Engineer: The target is an Lrp/AsnC ligand binding domain-containing protein from Actinoallomurus: MATVSTKSDRTTVIEALVRIRMADQVPPEPFETWLRDRPAVRGVWSLSGDCDYEIRLTTASLDELTAELRALRHQGVEQTNTCLLLREIF

The starting binder is a nanobody, numbered sequentially along its chain: QVQLQESGGGVVGPGGSLRLACAFSGRITSNSVMAWFRQTPGEERDFVAAISLGGGGTSYGDFVEGRFTITRDNAKNTVNLQMNFLKPEDTADYYCAAAVDKYTYSGYDYWGQGTQVTVSS

Here is the predicted structure of the unmutated complex.
Amino acid sequence: MATVSTKSDRTTVIEALVRIRMADQVPPEPFETWLRDRPAVRGVWSLSGDCDYEIRLTTASLDELTAELRALRHQGVEQTNTCLLLREIF
Amino acid sequence: QVQLQESGGGVVGPGGSLRLACAFSGRITSNSVMAWFRQTPGEERDFVAAISLGGGGTSYGDFVEGRFTITRDNAKNTVNLQMNFLKPEDTADYYCAAAVDKYTYSGYDYWGQGTQVTVSS
């Protein structure tokens, strides 16, 4: 028996921004295609400077976030930096 | 707008297998994500697995350790969880959940009623 819920139900979300520098010679298009299909990836930006991408993750739990970060590390990334979004100020 | 119905729970001995199914209907698209969670009384809900309905990308909780597989059956509009090498620690209520549009997602929007899995030693 199925249950229909609204957003006001007790679902807690965790949002993270992950900045990534890719290892040398990793092709961008296969990686970007893979990102598009990840369950928790909500947005991806290409960056100038020392990092190649910023990725927004939204998950229902820390376990789900950890699973996505683990999957990301297998994709030829050299360095990642993960920040949790704590509150929206504006 | 979305209905989810779990099935396939039951009682099994350690090392056994079960296959859970979540039948879905309504506004589910290639932008949707479906997932399995589990919960034991008095504990927080554990993330088990998720699948993106576009290209089938999957994610699994650490405790799964390769024992469970989430898949989609396009012909039956179901998402299935194959559970192998079951342990007593896997005893829980298992819930199917859906996020209709992952790009406007702020949590899983819809939840099923759950199906009990009991692994008795």

Where does it sit?

Analyst: Its CDR2 loop lies against the target's D37, R38 and P39, while CDR3 reaches the target's R42, T58 and A60. The nanobody's framework meets a helical stretch carrying D63, E64, A67 and R70. All structures and binding outcomes here are computed; none is measured.

Engineer: Round one is G57→V in CDR2, where the glycine's backbone hydrogen-bonds to the target's D37. What happens?

Analyst: It scores far below the start, and no reliable pose emerges. Valine branches right beside the backbone, which may crowd this loop or restrict its shape.

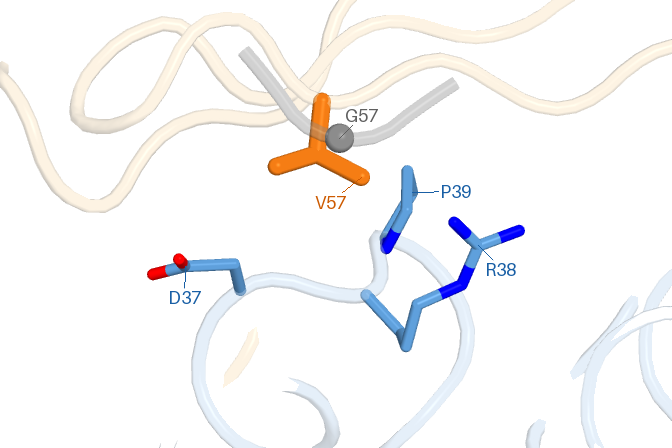
G57→V beside target D37, R38 and P39, with the old side chain gray, the new one orange and target residues blue. Dashes in these pictures mark polar contacts in a single prediction; only those that persist from model to model count as bonds in the text.

Engineer: And G57→H, replacing that same glycine?

Analyst: That scores below the start, though less severely. Histidine keeps the backbone bond and rests against target W34 and D37. The added contact apparently fails to repay the cost of fitting a ring here.

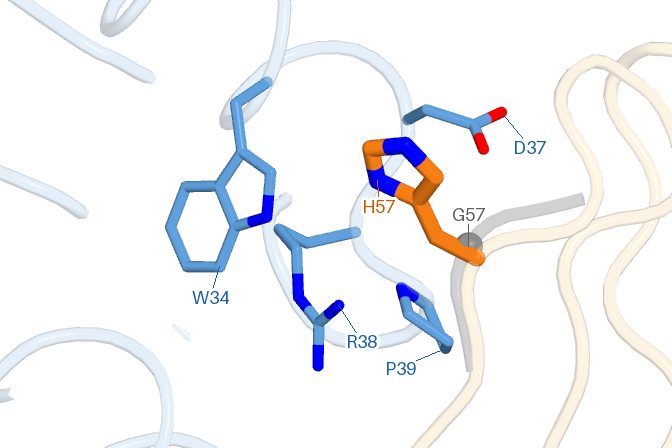
G57→H with target W34, D37, R38 and P39.

Engineer: Next is G55→S + G57→S + T58→A + Y103→N. Both glycines bond to target D37, the binder's T58 bonds through its backbone to R38, and Y103 grazes R36, V41 and R42.

Analyst: The combination falls far below the start. A58 keeps its bond, but positions 55 and 57 lose theirs to D37, as do the unchanged S52 and G56. That collapse probably explains the drop, though no single mutation can be blamed.

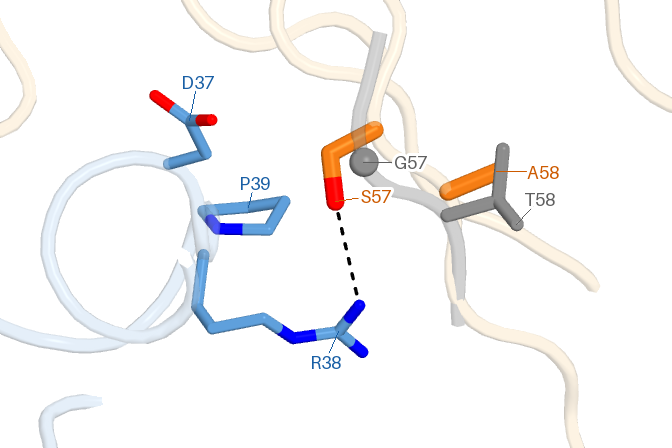
G57→S and T58→A near target D37, R38 and P39.

Engineer: What about T58→M + K102→D + Y105→V + G107→R? Besides T58's bond to R38, K102 bonds to the target backbone at R36 and R38, Y105 lies against target R42 and T58, and G107 brushes T11 and V13.

Analyst: It scores far below the start, without a dependable pose. Aspartate cannot donate lysine's hydrogen bonds, and valine covers less surface than tyrosine, but either explanation is a guess.

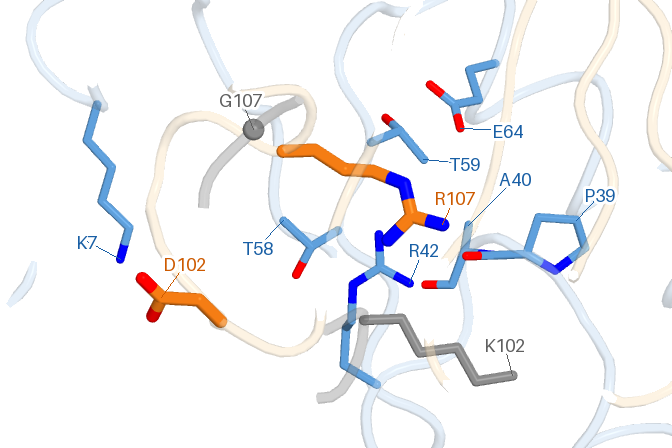
K102→D and G107→R laid onto the earlier pose, near target residues including P39, R42 and T58.

Engineer: Take Y105→F alone, at the CDR3 tyrosine resting on target R42 and T58.

Analyst: This scores above the start and becomes the running best. Phenylalanine keeps both contacts and adds V13, T59 and A60, although the binder's S59 loses a hydrogen bond to target E68. Without its hydroxyl, the ring probably settles more easily on this partly nonpolar patch.

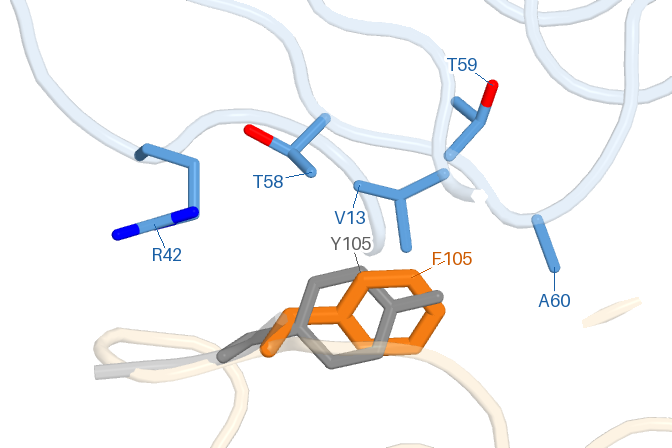
Y105→F with target V13, R42, T58, T59 and A60.

Engineer: From there, A50→Y + F105→Y? A50 in CDR2 sits against target P39, and F105 covers the patch you just described.

Analyst: The pair lands far below the running best, with no trustworthy pose. Since the start holds a pose with Y105, the suspect is Y50, probably too large for the space beside P39.

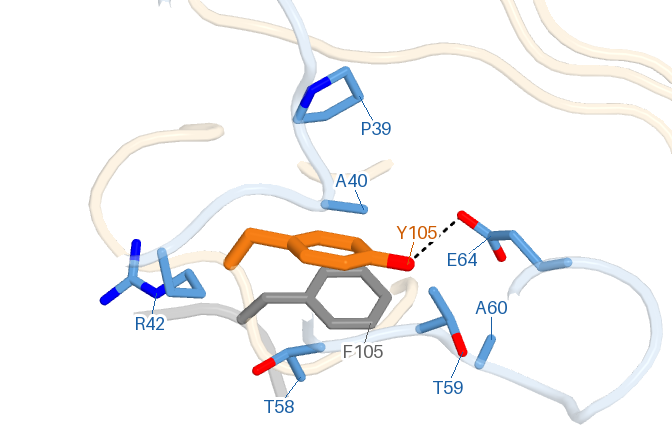
F105→Y near target residues including R42, T58 and A60.

Engineer: Now A99→R + G107→P, both in CDR3. A99 has no steady contact, and G107 only skims target T11 and V13.

Analyst: Together they score above the running best and are carried forward. R99 hydrogen-bonds to the target backbone at P39 and T58, while P107 nestles against T11 and V13. F105 trades target T58 and T59 for E15, and framework F37 gains A60. Arginine's reach and proline's rigid, nonpolar ring could each help.

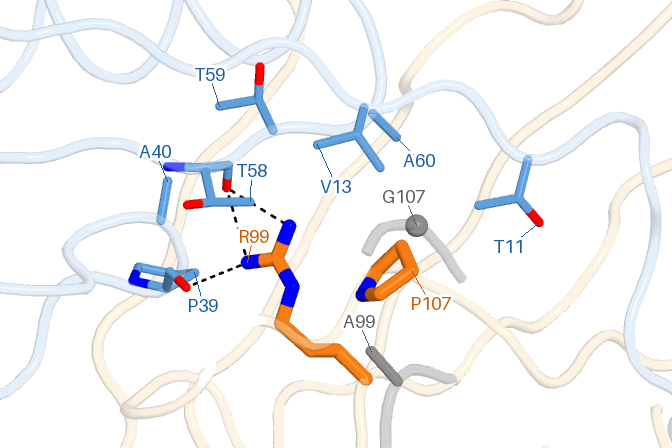
G107→P and A99→R with target residues including T11, V13, P39 and T58.

Engineer: How does S52→N + G54→R + R99→I + Y103→M fare? S52 hydrogen-bonds to target D37, G54 grazes it, R99 makes those backbone bonds, and Y103 lightly meets R36, V41 and R42.

Analyst: It comes in below the running best. N52 bonds to D37's backbone, while R54 and M103 hardly engage. I99 touches R42 but cannot replace arginine's hydrogen bonds, and F105 leaves V13 and E15. Those losses plausibly outweigh new bonds elsewhere in CDR3.

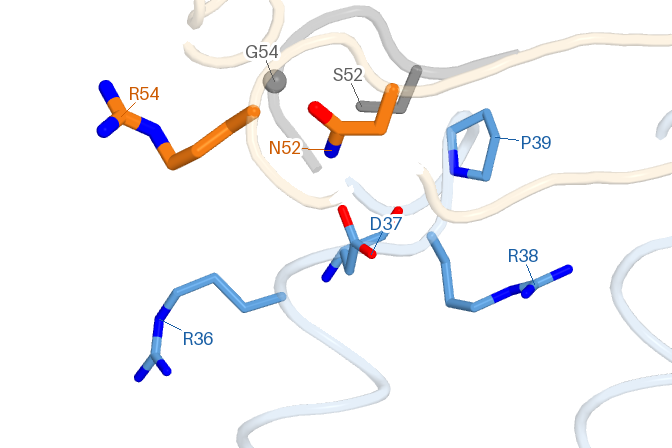
S52→N and G54→R beside target R36, D37, R38 and P39.

Engineer: Then S52→E + S59→D, replacing the CDR2 serines that touch target D37 and P39, respectively.

Analyst: That scores far below the running best, and the pose is uncertain. Repulsion is a reasonable guess, since it brings acids near the target's D37, E64 and E68.

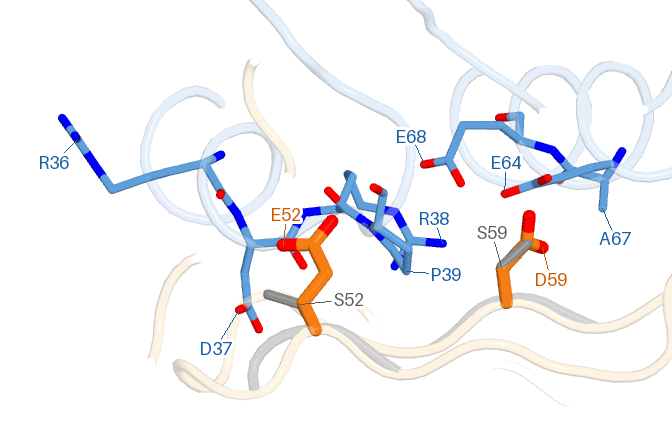
S59→D and S52→E laid onto the earlier pose, near target residues including D37, E64 and E68.

Engineer: Consider A50→I + S52→V. The alanine contacts target P39, and the serine bonds to D37.

Analyst: Far below the running best, with no convincing pose. Valine lacks serine's hydroxyl, and isoleucine may crowd P39, as tyrosine seemed to.

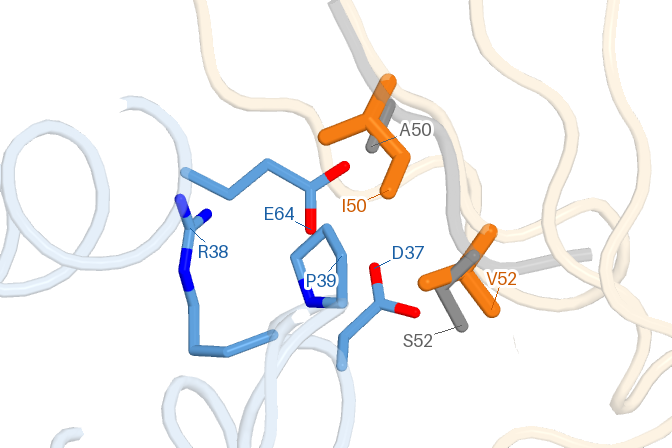
S52→V and A50→I with target D37, R38, P39 and E64.

Engineer: What does G55→H do by itself? That glycine's backbone bonds to target D37.

Analyst: It scores about level with the running best, which stays unchanged. Histidine preserves the bond and leans on D37, so there seems to be room for it, without a clear benefit.

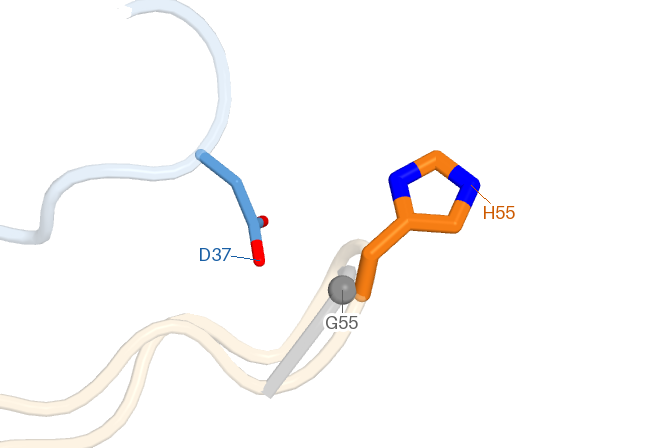
G55→H beside target D37.

Engineer: Next, S52→R + G55→I + T58→I + D109→Y. The first two positions bond to target D37, the third to R38, and D109 in CDR3 brushes T6, K7, S8 and T11.

Analyst: The set scores far below the running best, and the pose shifts. Y109 gains a backbone bond to T11 and contacts with V13, T59 and A60. R52 bonds to R36's backbone, and I58 retains R38. But positions 52, 55, 56 and 57 all lose their bonds to D37, and framework Y60 loses R70. The CDR3 gains apparently cannot compensate.

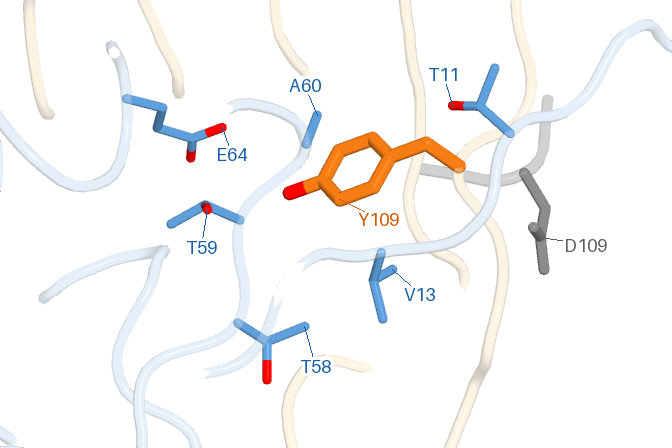
D109→Y with the old binder laid onto the new pose, near target residues including T11, V13, T59 and A60.

Engineer: And I51→W + G56→R + R99→L + P107→Y? I51 grazes target P39, G56 bonds to D37, R99 bonds to the backbone at P39 and T58, and P107 rests on T11 and V13.

Analyst: This ends far below the running best. Y107 keeps proline's partners, but W51 and R56 make no steady contact, L99 merely grazes R42, and S52 loses its bond to D37. Losing hydrogen bonds from both loops is the likely cost.

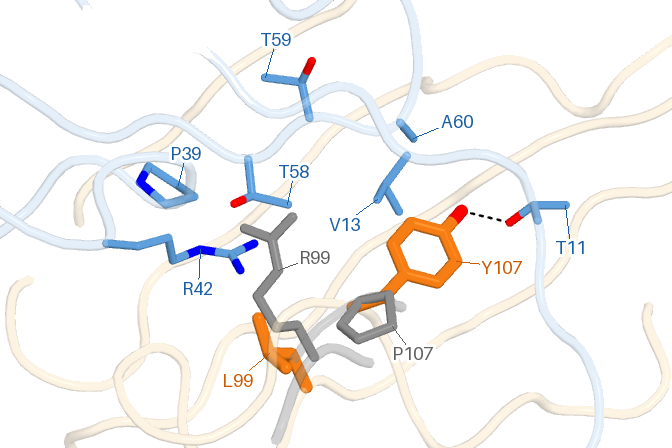
P107→Y and R99→L with target residues including T11, V13, P39 and R42.

Engineer: What of I51→P + G55→L? I51 lightly touches target P39, and G55 has its backbone bond to D37.

Analyst: They score far below the running best and yield no settled pose. Proline removes a backbone NH and may distort the strand entering the loop, though leucine could also contribute.

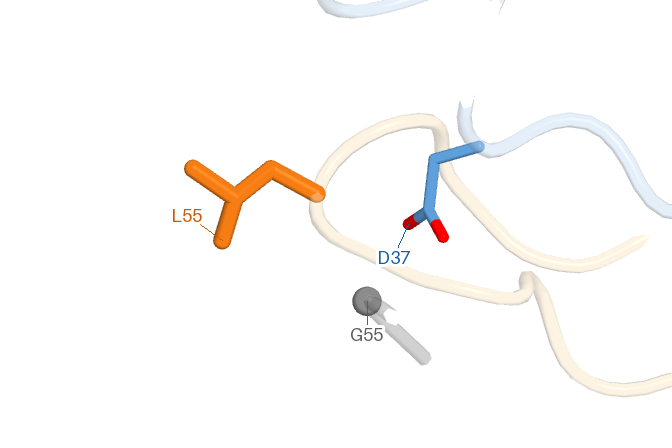
G55→L laid onto the earlier pose beside target D37.

Engineer: Now S30→D + G55→H + G57→S + K102→N. S30 in CDR1 has no steady contact, both glycines bond to target D37, and K102 bonds to the backbone at R36 and R38.

Analyst: This scores above the running best and takes its place. H55 and S57 keep the backbone bonds, S57 adds a side-chain bond to D37, and S52 gains one to D37's backbone. N102 rests on R42, and D30 stays out of contact. R99 loses its bond to target T58 and lies against R42, despite their like charges. The richer D37 network may explain the gain, but H55 alone made little difference and S57 also appeared in round three, so context seems to matter.

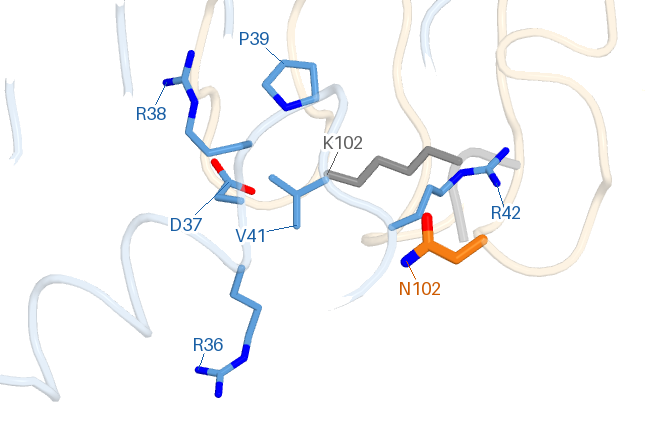
K102→N with target R36, D37, R38, P39, V41 and R42.

Engineer: From that design, S59→D + S106→K? S59 now skims target R38, P39, A67 and E68, and S106 in CDR3 has a backbone bond to R42.

Analyst: It drops far below the running best, with no reliable pose. Both mutations could introduce repulsion, aspartate near E68 and lysine near R42.

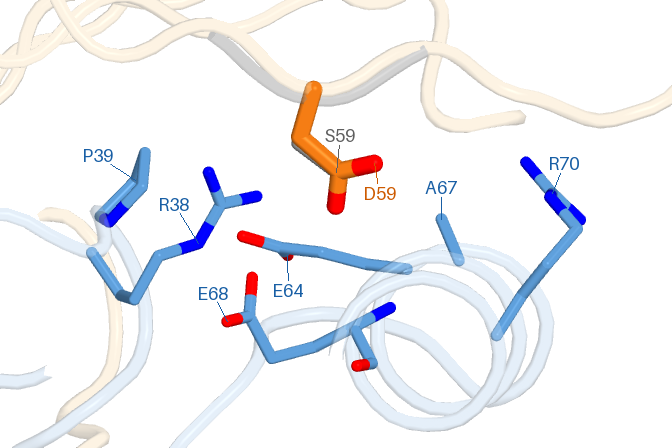
S59→D laid onto the earlier pose, near target residues including E64, A67 and E68.

Engineer: How about T58→W + S59→F + N102→S + Y108→H? The binder's T58 bonds to R38, S59 has those light contacts, N102 touches R42, and Y108 lies on target A60 and E64, hydrogen-bonding to the latter.

Analyst: That scores far below the running best, and the placement is unresolved. Two adjacent aromatics may crowd the target's helix, and histidine may miss E64, but the effects cannot be separated.

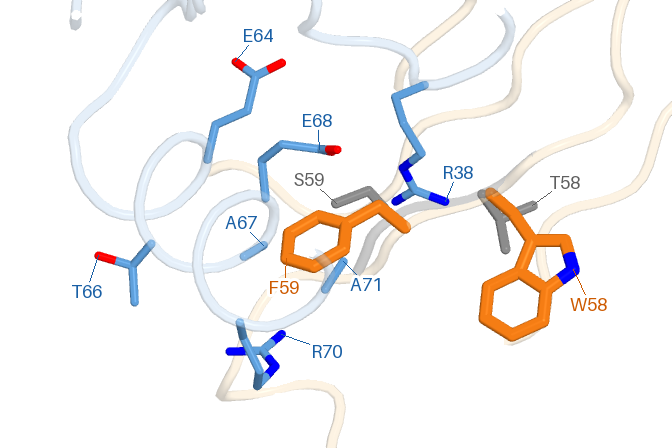
S59→F and T58→W laid onto the earlier pose, near target residues including R38, A67, E68 and R70.

Engineer: Which design comes out best overall?

Analyst: The one from round fifteen, carrying S30→D + G55→H + G57→S + A99→R + K102→N + Y105→F + G107→P. It scores far above the start, with a confidently predicted interface.

Its sequence is: QVQLQESGGGVVGPGGSLRLACAFSGRITDNSVMAWFRQTPGEERDFVAAISLGHGSTSYGDFVEGRFTITRDNAKNTVNLQMNFLKPEDTADYYCAARVDNYTFSPYDYWGQGTQVTVSS

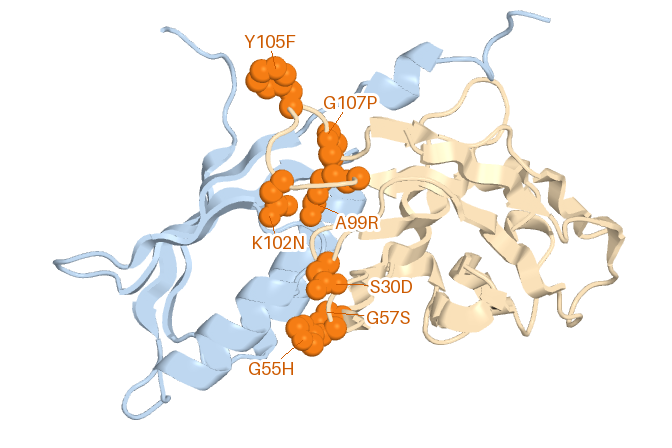
The final complex, with the target pale blue, the binder pale orange and side chains that differ from the start as orange spheres.

Engineer: So what does this target want from a binder?

Analyst: The predictions favor a CDR2 that surrounds target D37 with hydrogen bonds, from serines at 52 and 57 and the backbone of 55 through 57. Glycine or histidine suits 55, G56 is best kept, and a small A50 fits against P39.

In CDR3, they favor arginine at 99 reaching P39's backbone, proline at 107 against target V13, T58, T59 and A60, and tyrosine at 108 bonding to E64. The backbones of T104 and S106 hold R42. Phenylalanine beat tyrosine at 105, although it is not among the final design's main contacts. The framework contributes too, with F47 against the helix, Y60 and D62 holding target R70, and R45, Y95 and W111 around R10.

They disfavor valine or histidine at 57 and bulk at 50. With less certainty, since these mutations came in groups, avoid replacing S52, putting an acid at 59 or making 99 nonpolar. New contacts elsewhere never made up for breaking the hydrogen bonds around D37.